# Mutating a minibinder against muscle fatty acid-binding protein

The target is muscle fatty acid-binding protein.

Target sequence: MAAWVGKKYKMEKSEGFDDYMKALGVGMVLRKLGNSISPTVELVKEGDEYTFNTTSTFKNTTIKFKLGEEFEEETVDGRKVKSVCTLEGDNKLVHEQKGEKPTTIIREFTATDLTATMTAGNAKCVRYYKAV

Starting binder sequence: GSMSLKDYKLKLLIEIIKRFDDEEFLYELVDEILASSSPEEAVNIVRKLVRKVYGDLSFTLRFRDNDGEEVVIKIN

Co-folded model of the target and the binder:
Amino acid sequence: MAAWVGKKYKMEKSEGFDDYMKALGVGMVLRKLGNSISPTVELVKEGDEYTFNTTSTFKNTTIKFKLGEEFEEETVDGRKVKSVCTLEGDNKLVHEQKGEKPTTIIREFTATDLTATMTAGNAKCVRYYKAV
Amino acid sequence: GSMSLKDYKLKLLIEIIKRFDDEEFLYELVDEILASSSPEEAVNIVRKLVRKVYGDLSFTLRFRDNDGEEVVIKIN
């Protein structure tokens, strides 16, 4: 049983997010807003389809995907990209967003915590979530 | 439930950003609202800065709290 089944995770701490957003071309006003937002996320599996939900005061997003298969998404910063998600074991979701400003988001789930490590160019952001 | 101060400030800011596109005005407003310590202080900051930059401008901001009830804020 994967650790994330039936759980939602709320962000409690973020390191390097301002620089990460800057690397993606996000303007100053929106970066200030983004630095104040604490989203809640959820990973759901139904058959071979995964749904990743993000809920926040700013924006709610949903992406749906099959592991290893390319899909299109609009990133929270407004880029329309092609992406691929894979799992390493049951609890490490690797999410690659392709395009001109490629990013990698590695999500490591435990029963109590989610750590998201996000990279864009030379910028690295780590966001720490707790199960709720 | 009611809305936390942090969520109140964020929802207020979102509505203001939808309405105004002057980056210098918004930049100052965001900093002051995030630093405020109550909903009343946050709204008074909006009134003060709108008056300073735009003069006598009246409008209404609306958003929903955690219970789905509408919060109505008059800027005048």
């Amino acid at each position: 049983m994967a650790a994330w089944v039936g759980k939602k995770y709320k962000m409690e701490k973020s390191e390097g997010f301002d620089d990460y957003m800057k690397a993606l071309g996000v303007g100053m006003v929106l970066r200030k807003l983004g630095n104040s937002i604490s989203p809640t996320v959820e990973l759901v599996k139904e058959g071979d389809e995964y749904t990743f939900n993000t809920t926040s005061t700013f924006k709610n997003t949903t992406i749906k995907f099959k592991l290893g298969e390319e899909f299109e998404e609009e990133t929270v910063d407004g880029r329309k990209v092609k992406s691929v998600c894979t799992l390493e074991g049951d609890n490490k979701l690797v999410h690659e967003q392709k395009g001109e400003k490629p990013t990698t988001i590695i999500r490591e789930f435990t029963a109590t915590d989610l750590t998201a490590t996000m990279t864009a160019g030379n910028a690295k952001c780590v966001r720490y979530y707790k199960a709720v | 439930g009611s809305m936390s101060l942090k969520d109140y400030k964020l929802k207020l800011l979102i509505e203001i950003i939808k309405r105004f596109d002057d980056e210098e005005f918004l930049y100052e407003l965001v900093d002051e609202i995030l630093a405020s310590s109550s909903p009343e202080e946050a709204v008074n900051i909006v009134r003060k800065l709108v008056r300073k930059v735009y003069g006598d401008l009246s409008f209404t901001l609306r958003f929903r709290d955690n219970d789905g009830e509408e919060v109505v804020i008059k800027i005048n």

All structures and changes in binding described here are predicted, not measured.

## Trial 1: Asp7Leu and Leu26Ile

Against the starting design, our first reference, Asp7Leu with Leu26Ile likely loses on predicted binding. In the reference, Asp7 on the binder's first helix hydrogen-bonds to target Thr57, and Leu26 on its second helix rests against target Val29.

The variant cannot be placed reliably on the target. Leucine's side chain cannot form the hydrogen bond, and isoleucine branches closer to the backbone than leucine, so either mutation could be responsible. Neither is kept.

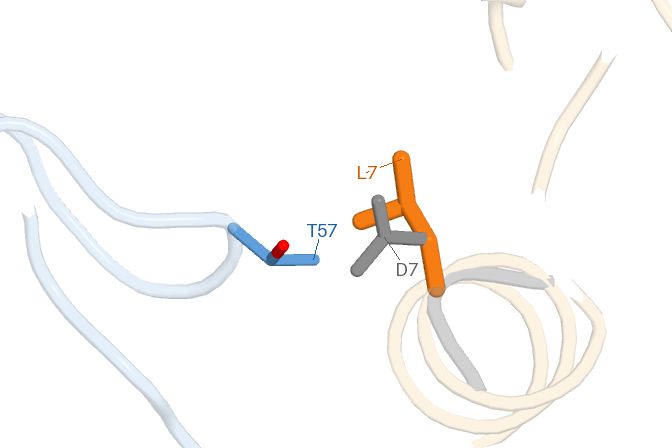
Asp7Leu near target Thr57, with the variant laid onto the reference pose, the old side chain in gray, the new one in orange and the target residue in blue. In every panel, a dashed line is a polar contact in that particular model; only those that persist from model to model count as bonds in the text.

## Trial 2: Lys74Asn

The predicted affinity with Lys74Asn roughly equals that of the reference. Position 74 lies on the binder's second strand, where neither side chain keeps a steady contact with the target. That probably explains why removing the charge matters so little. The reference stays.

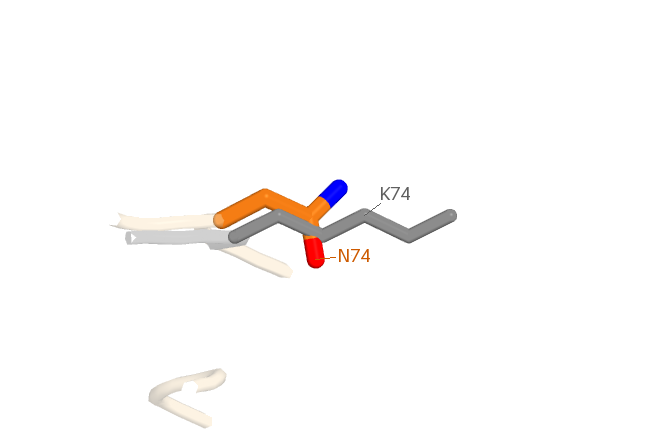
Lys74Asn, with no target residue close enough to be drawn.

## Trial 3: Ile14Phe

Carrying Ile14Phe, the modelled complex appears about as stable as the reference. On the binder's first helix, Ile14 touches target Phe58, and the larger ring also reaches target Leu33, Ile37 and Thr57. Binder Val30 picks up target Leu33, while binder Ile17 loses target Val29.

These changes may offset one another: touching more residues need not improve the fit. Ile14 is retained.

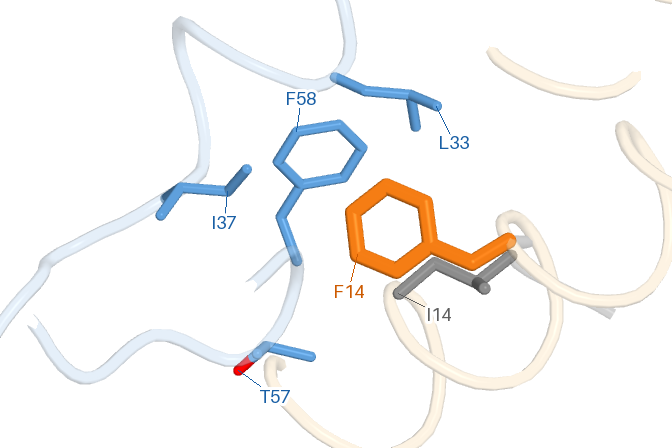
Ile14Phe with target Leu33, Ile37, Thr57 and Phe58.

## Trial 4: Leu10Ser

With Leu10Ser introduced, predicted affinity falls below that of the reference. Leu10 projects from the binder's first helix into a patch formed by target Leu33, Ser36, Ile37 and Thr57. The serine variant has no dependable binding arrangement. A small polar side chain probably leaves too much of this partly hydrophobic patch uncovered, and the mutation is dropped.

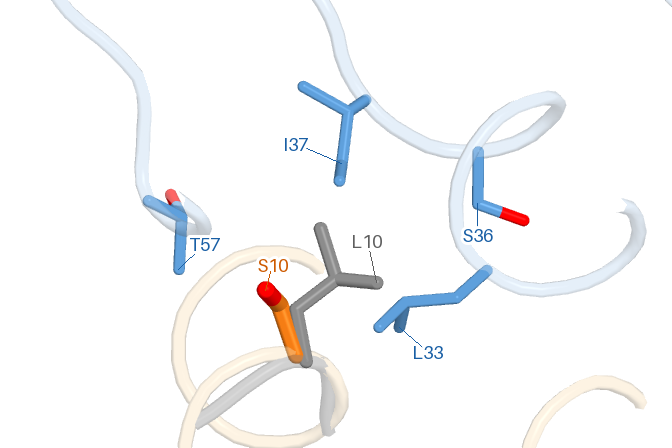
Leu10Ser laid onto the reference pose, with target Leu33, Ser36, Ile37 and Thr57.

## Trial 5: Leu10Ile and Lys48Arg

Against the reference, Leu10Ile with Lys48Arg is predicted to win on binding. Binder Ile10 still meets target Leu33, Ile37 and Thr57, though not Ser36 in this model, and binder Asp7 now also nestles against target Thr57. Position 48, on the binder's third helix, has no lasting target contact before or after.

Isoleucine may seat the first helix better while keeping the site hydrophobic, but the two mutations are not tested separately, so neither can take the credit. Both enter the new reference.

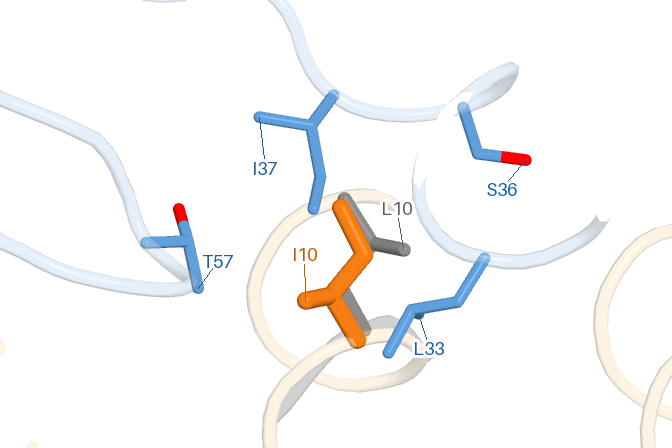
Leu10Ile with target Leu33, Ser36, Ile37 and Thr57.

## Trial 6: Lys6Trp and Ile10Met

The predicted affinity with Lys6Trp and Ile10Met trails that of the reference by a wide margin. Lys6, on the binder's first helix, hydrogen-bonds to target Ser38 and the backbone of target Ser36, while binder Ile10 sits against target Leu33, Ile37 and Thr57.

The variant's placement is uncertain. Tryptophan replaces a flexible, charged hydrogen-bond donor with a bulky ring, and methionine replaces a compact branch with a longer chain. Either could disturb the fit, and both are discarded.

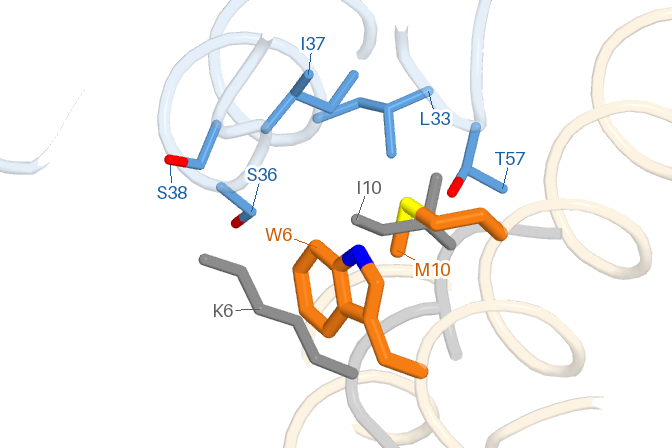
Lys6Trp and Ile10Met with target Leu33, Ser36, Ile37, Ser38 and Thr57.

## Trial 7: Ile33Val

Carrying Ile33Val in the binder, the modelled complex appears more stable than the reference. Neither residue at this second-helix position steadily touches the target, so the contacts do not explain the gain. Removing one carbon might adjust the binder's own packing, but that is conjecture. Val33 joins the reference.

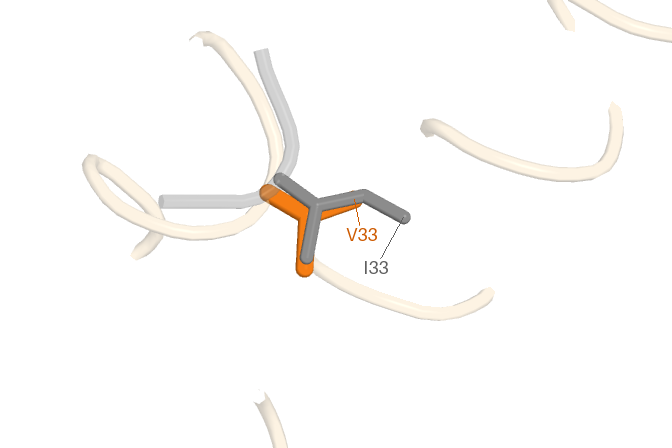
Binder Ile33Val, with no target residue near enough to be drawn.

## Trial 8: Leu26Phe

With Leu26Phe introduced, predicted affinity falls far below that of the reference. Binder position 26 still touches target Val29, but binder Ile17 loses its own contact with Val29, and binder Glu23 parts from target Met28. The ring may be too bulky here, keeping its partner while holding its neighbours away. Leu26 stays.

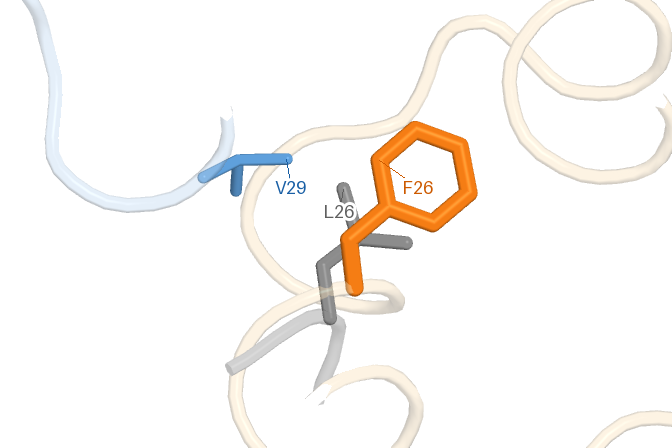
Leu26Phe beside target Val29.

## Trial 9: Ile10Trp

Against the reference, Ile10Trp is predicted to lose heavily on binding. Binder Ile10 fits among target Leu33, Ile37 and Thr57, whereas the tryptophan variant yields no trustworthy pose. Read alongside Leu10Ser, this suggests a site that needs a hydrophobic side chain but has limited room. The reference is unchanged.

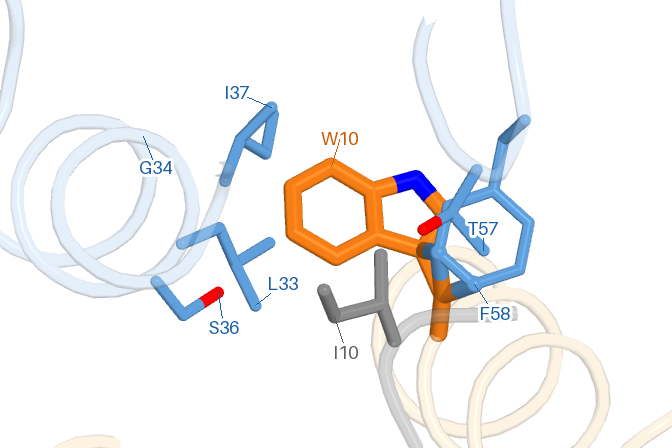
Ile10Trp with target Leu33, Gly34, Ser36, Ile37, Thr57 and Phe58.

## Trial 10: Leu34Thr

The computed affinity with Leu34Thr trails that of the reference. Leu34, on the binder's second helix, leans against target Ser36, while threonine makes no steady target contact. The shorter side chain probably cannot span the gap, and threonine is also less favorable in helices. The mutation is not kept.

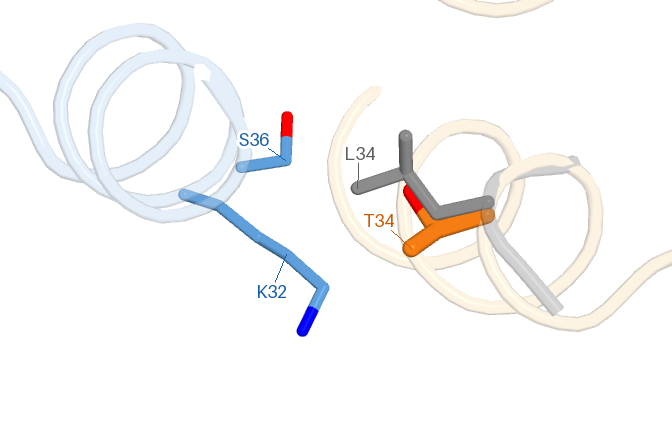
Leu34Thr with target Lys32 and Ser36.

## Trial 11: Tyr27Glu

Carrying Tyr27Glu, the modelled complex appears more stable than the reference. Tyr27, on the binder's second helix, lies against target Met28 and Lys32. Glutamate keeps only the Met28 contact in this model, and binder Glu23 no longer touches that methionine.

The contacts alone do not account for the improvement. A negative charge near target Lys32 may supply attraction, although Glu27 forms no salt bridge here. This variant becomes the reference.

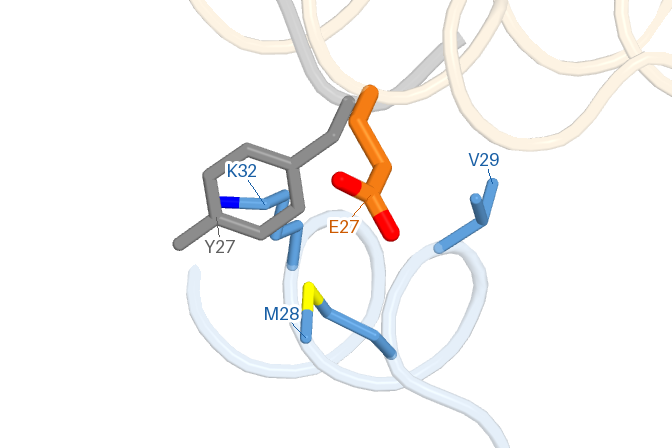
Tyr27Glu with target Met28, Val29 and Lys32.

## Trial 12: Leu34Thr in the Glu27 background

With Leu34Thr introduced into the updated reference, predicted affinity falls again. Binder Leu34 now only grazes target Lys32 and Ser36, and threonine holds on to neither. Binder Lys6 also loses its hydrogen bond to target Ser38, and binder Asp31 its packing against target Lys32.

A residue at the edge of an interface may therefore help to position others. Leu34 remains.

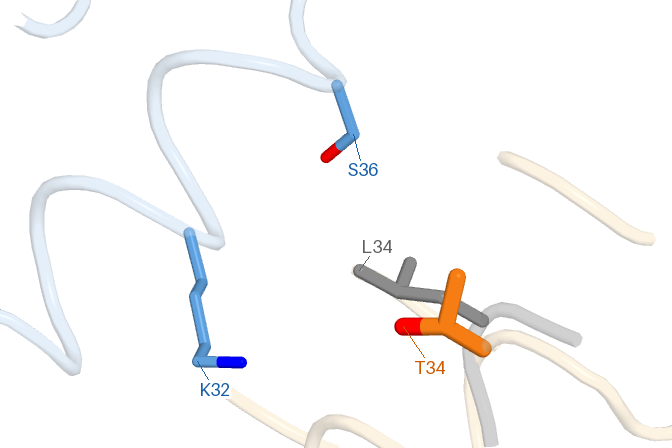
Leu34Thr in the Glu27 background, with target Lys32 and Ser36.

## Trial 13: Lys6Arg and Ile10Val

Against the reference, Lys6Arg with Ile10Val likely loses on predicted binding. Binder Arg6 gives up lysine's hydrogen bonds to target Ser36 and Ser38 and lies close to target Lys10, another positive charge. Binder Val10 retains target Leu33, Ile37 and Thr57 but misses Ser36, which Ile10 reaches in this reference.

Both substitutions look conservative, yet lost hydrogen bonds, repulsion and looser packing could each contribute. Their effects cannot be separated, and neither mutation is carried forward.

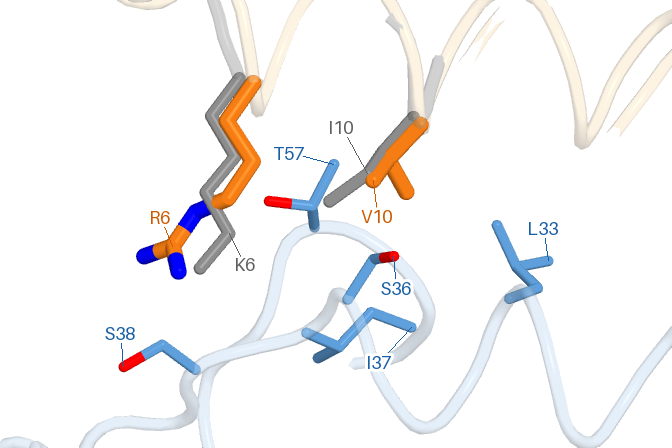
Lys6Arg and Ile10Val with target Leu33, Ser36, Ile37, Ser38 and Thr57.

## Trial 14: Val30Met

The predicted affinity with Val30Met exceeds that of the reference. From the binder's second helix, Val30 reaches only target Lys32, whereas methionine extends across target Val29, Lys32 and Leu33.

Its long, flexible side chain seems to suit this helical surface, where even lysine offers a hydrocarbon stem. That coverage apparently outweighs the packing lost between binder Leu13 and target Leu33, and between binder Asp31 and target Lys32. Met30 enters the reference.

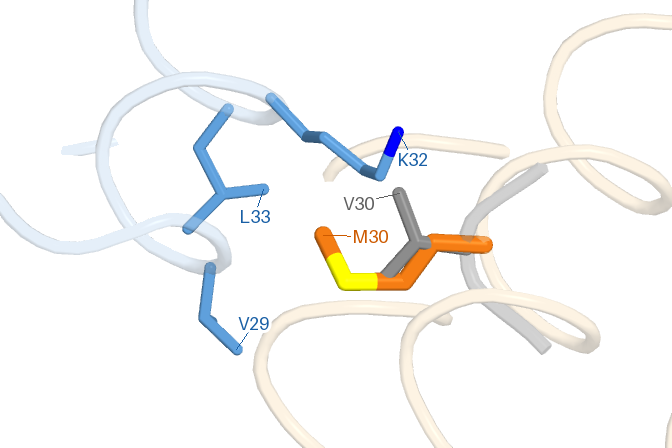
Val30Met with target Val29, Lys32 and Leu33.

## Trial 15: Asp7Leu

Carrying Asp7Leu alone, the modelled complex appears much less stable than the reference. Leucine still touches target Thr57 but loses aspartate's hydrogen bond to it. Binder Lys6 also loses its hydrogen bonds to target Ser36 and Ser38, and a new contact between binder Ile14 and target Thr57 does not make up the difference.

Asp7 probably helps align this polar cluster. Its replacement may have contributed to the loss in trial 1, though the effect of Leu26Ile remains unknown. Asp7 stays.

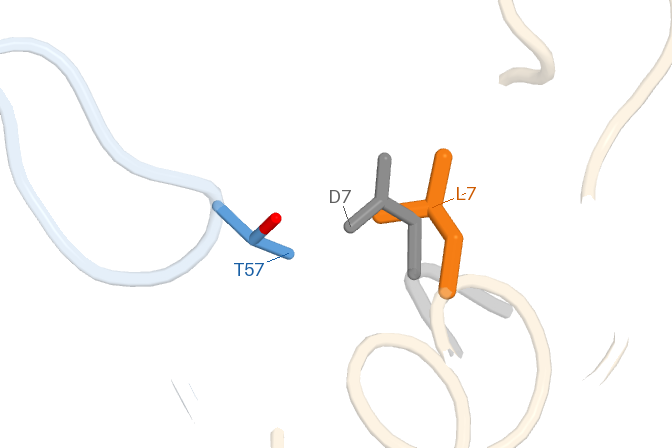
Asp7Leu beside target Thr57.

## Trial 16: Ile17Ser

With Ile17Ser introduced, predicted affinity drops steeply from that of the reference. Ile17, on the binder's first helix, covers target Val29 and Leu33, while serine reaches only Val29. Binder Glu27 gains a salt bridge to target Lys32, but this apparently cannot compensate for placing a small polar group against a hydrophobic surface. The mutation is dropped.

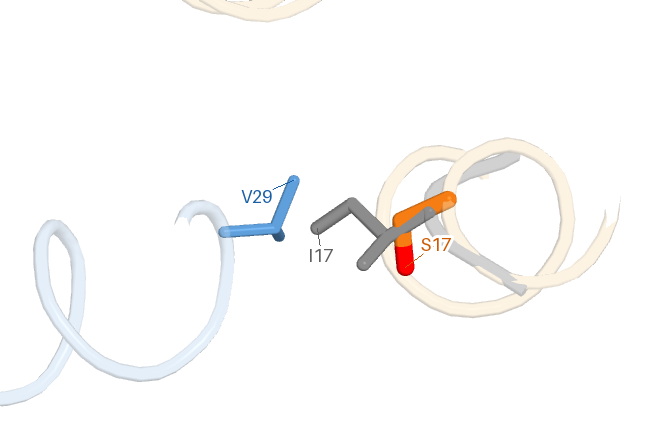
Ile17Ser beside target Val29, with the old binder laid onto the new pose.

## The final design

The best design is the reference established in trial 14, carrying Leu10Ile, Tyr27Glu, Val30Met, Ile33Val and Lys48Arg. It is predicted to bind far better than the starting design, and its interface is modelled with confidence.

Final binder sequence: GSMSLKDYKIKLLIEIIKRFDDEEFLEELMDEVLASSSPEEAVNIVRRLVRKVYGDLSFTLRFRDNDGEEVVIKIN

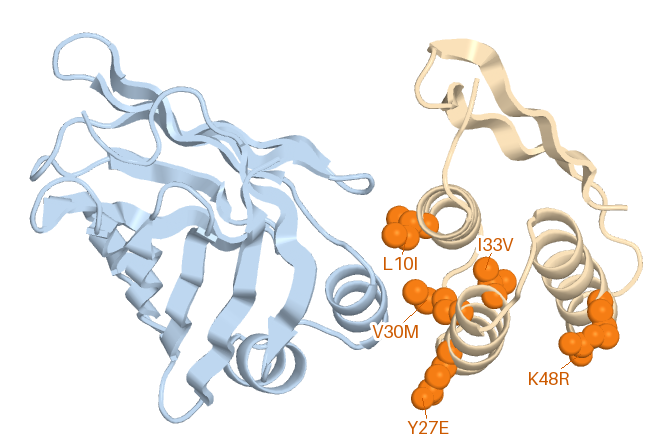
The whole final complex, with the target in pale blue, the binder in pale orange and side chains that differ from the start as orange spheres.

## What this target wants from a binder

The predictions favor two binder helices that cover the target's helical surface around Val29 and Leu33 and extend to its loop residues Ile37, Thr57 and Phe58. Medium-sized hydrophobic side chains do much of this work: binder Ile10, Ile14, Ile17 and Leu26, with a flexible methionine at position 30. Phenylalanine is tolerated at binder position 14 but brings no gain.

They also favor specific polar partners around that patch. Binder Lys6 hydrogen-bonds to target Ser36 and Ser38, and binder Asp7 to target Thr57, which binder Lys11 also touches. Acidic residues suit the surroundings of target Lys32, with binder Asp31 forming a salt bridge and binder Glu27 lying alongside. At the binder's positions 33 and 34, valine and leucine respectively are preferred despite little or no direct contact.

The predictions argue against serine at binder positions 10 and 17, tryptophan at 10, phenylalanine at 26, leucine at 7 and threonine at 34. Keeping binder Lys6 is the cautious choice, although its replacements are tested only together with mutations at position 10.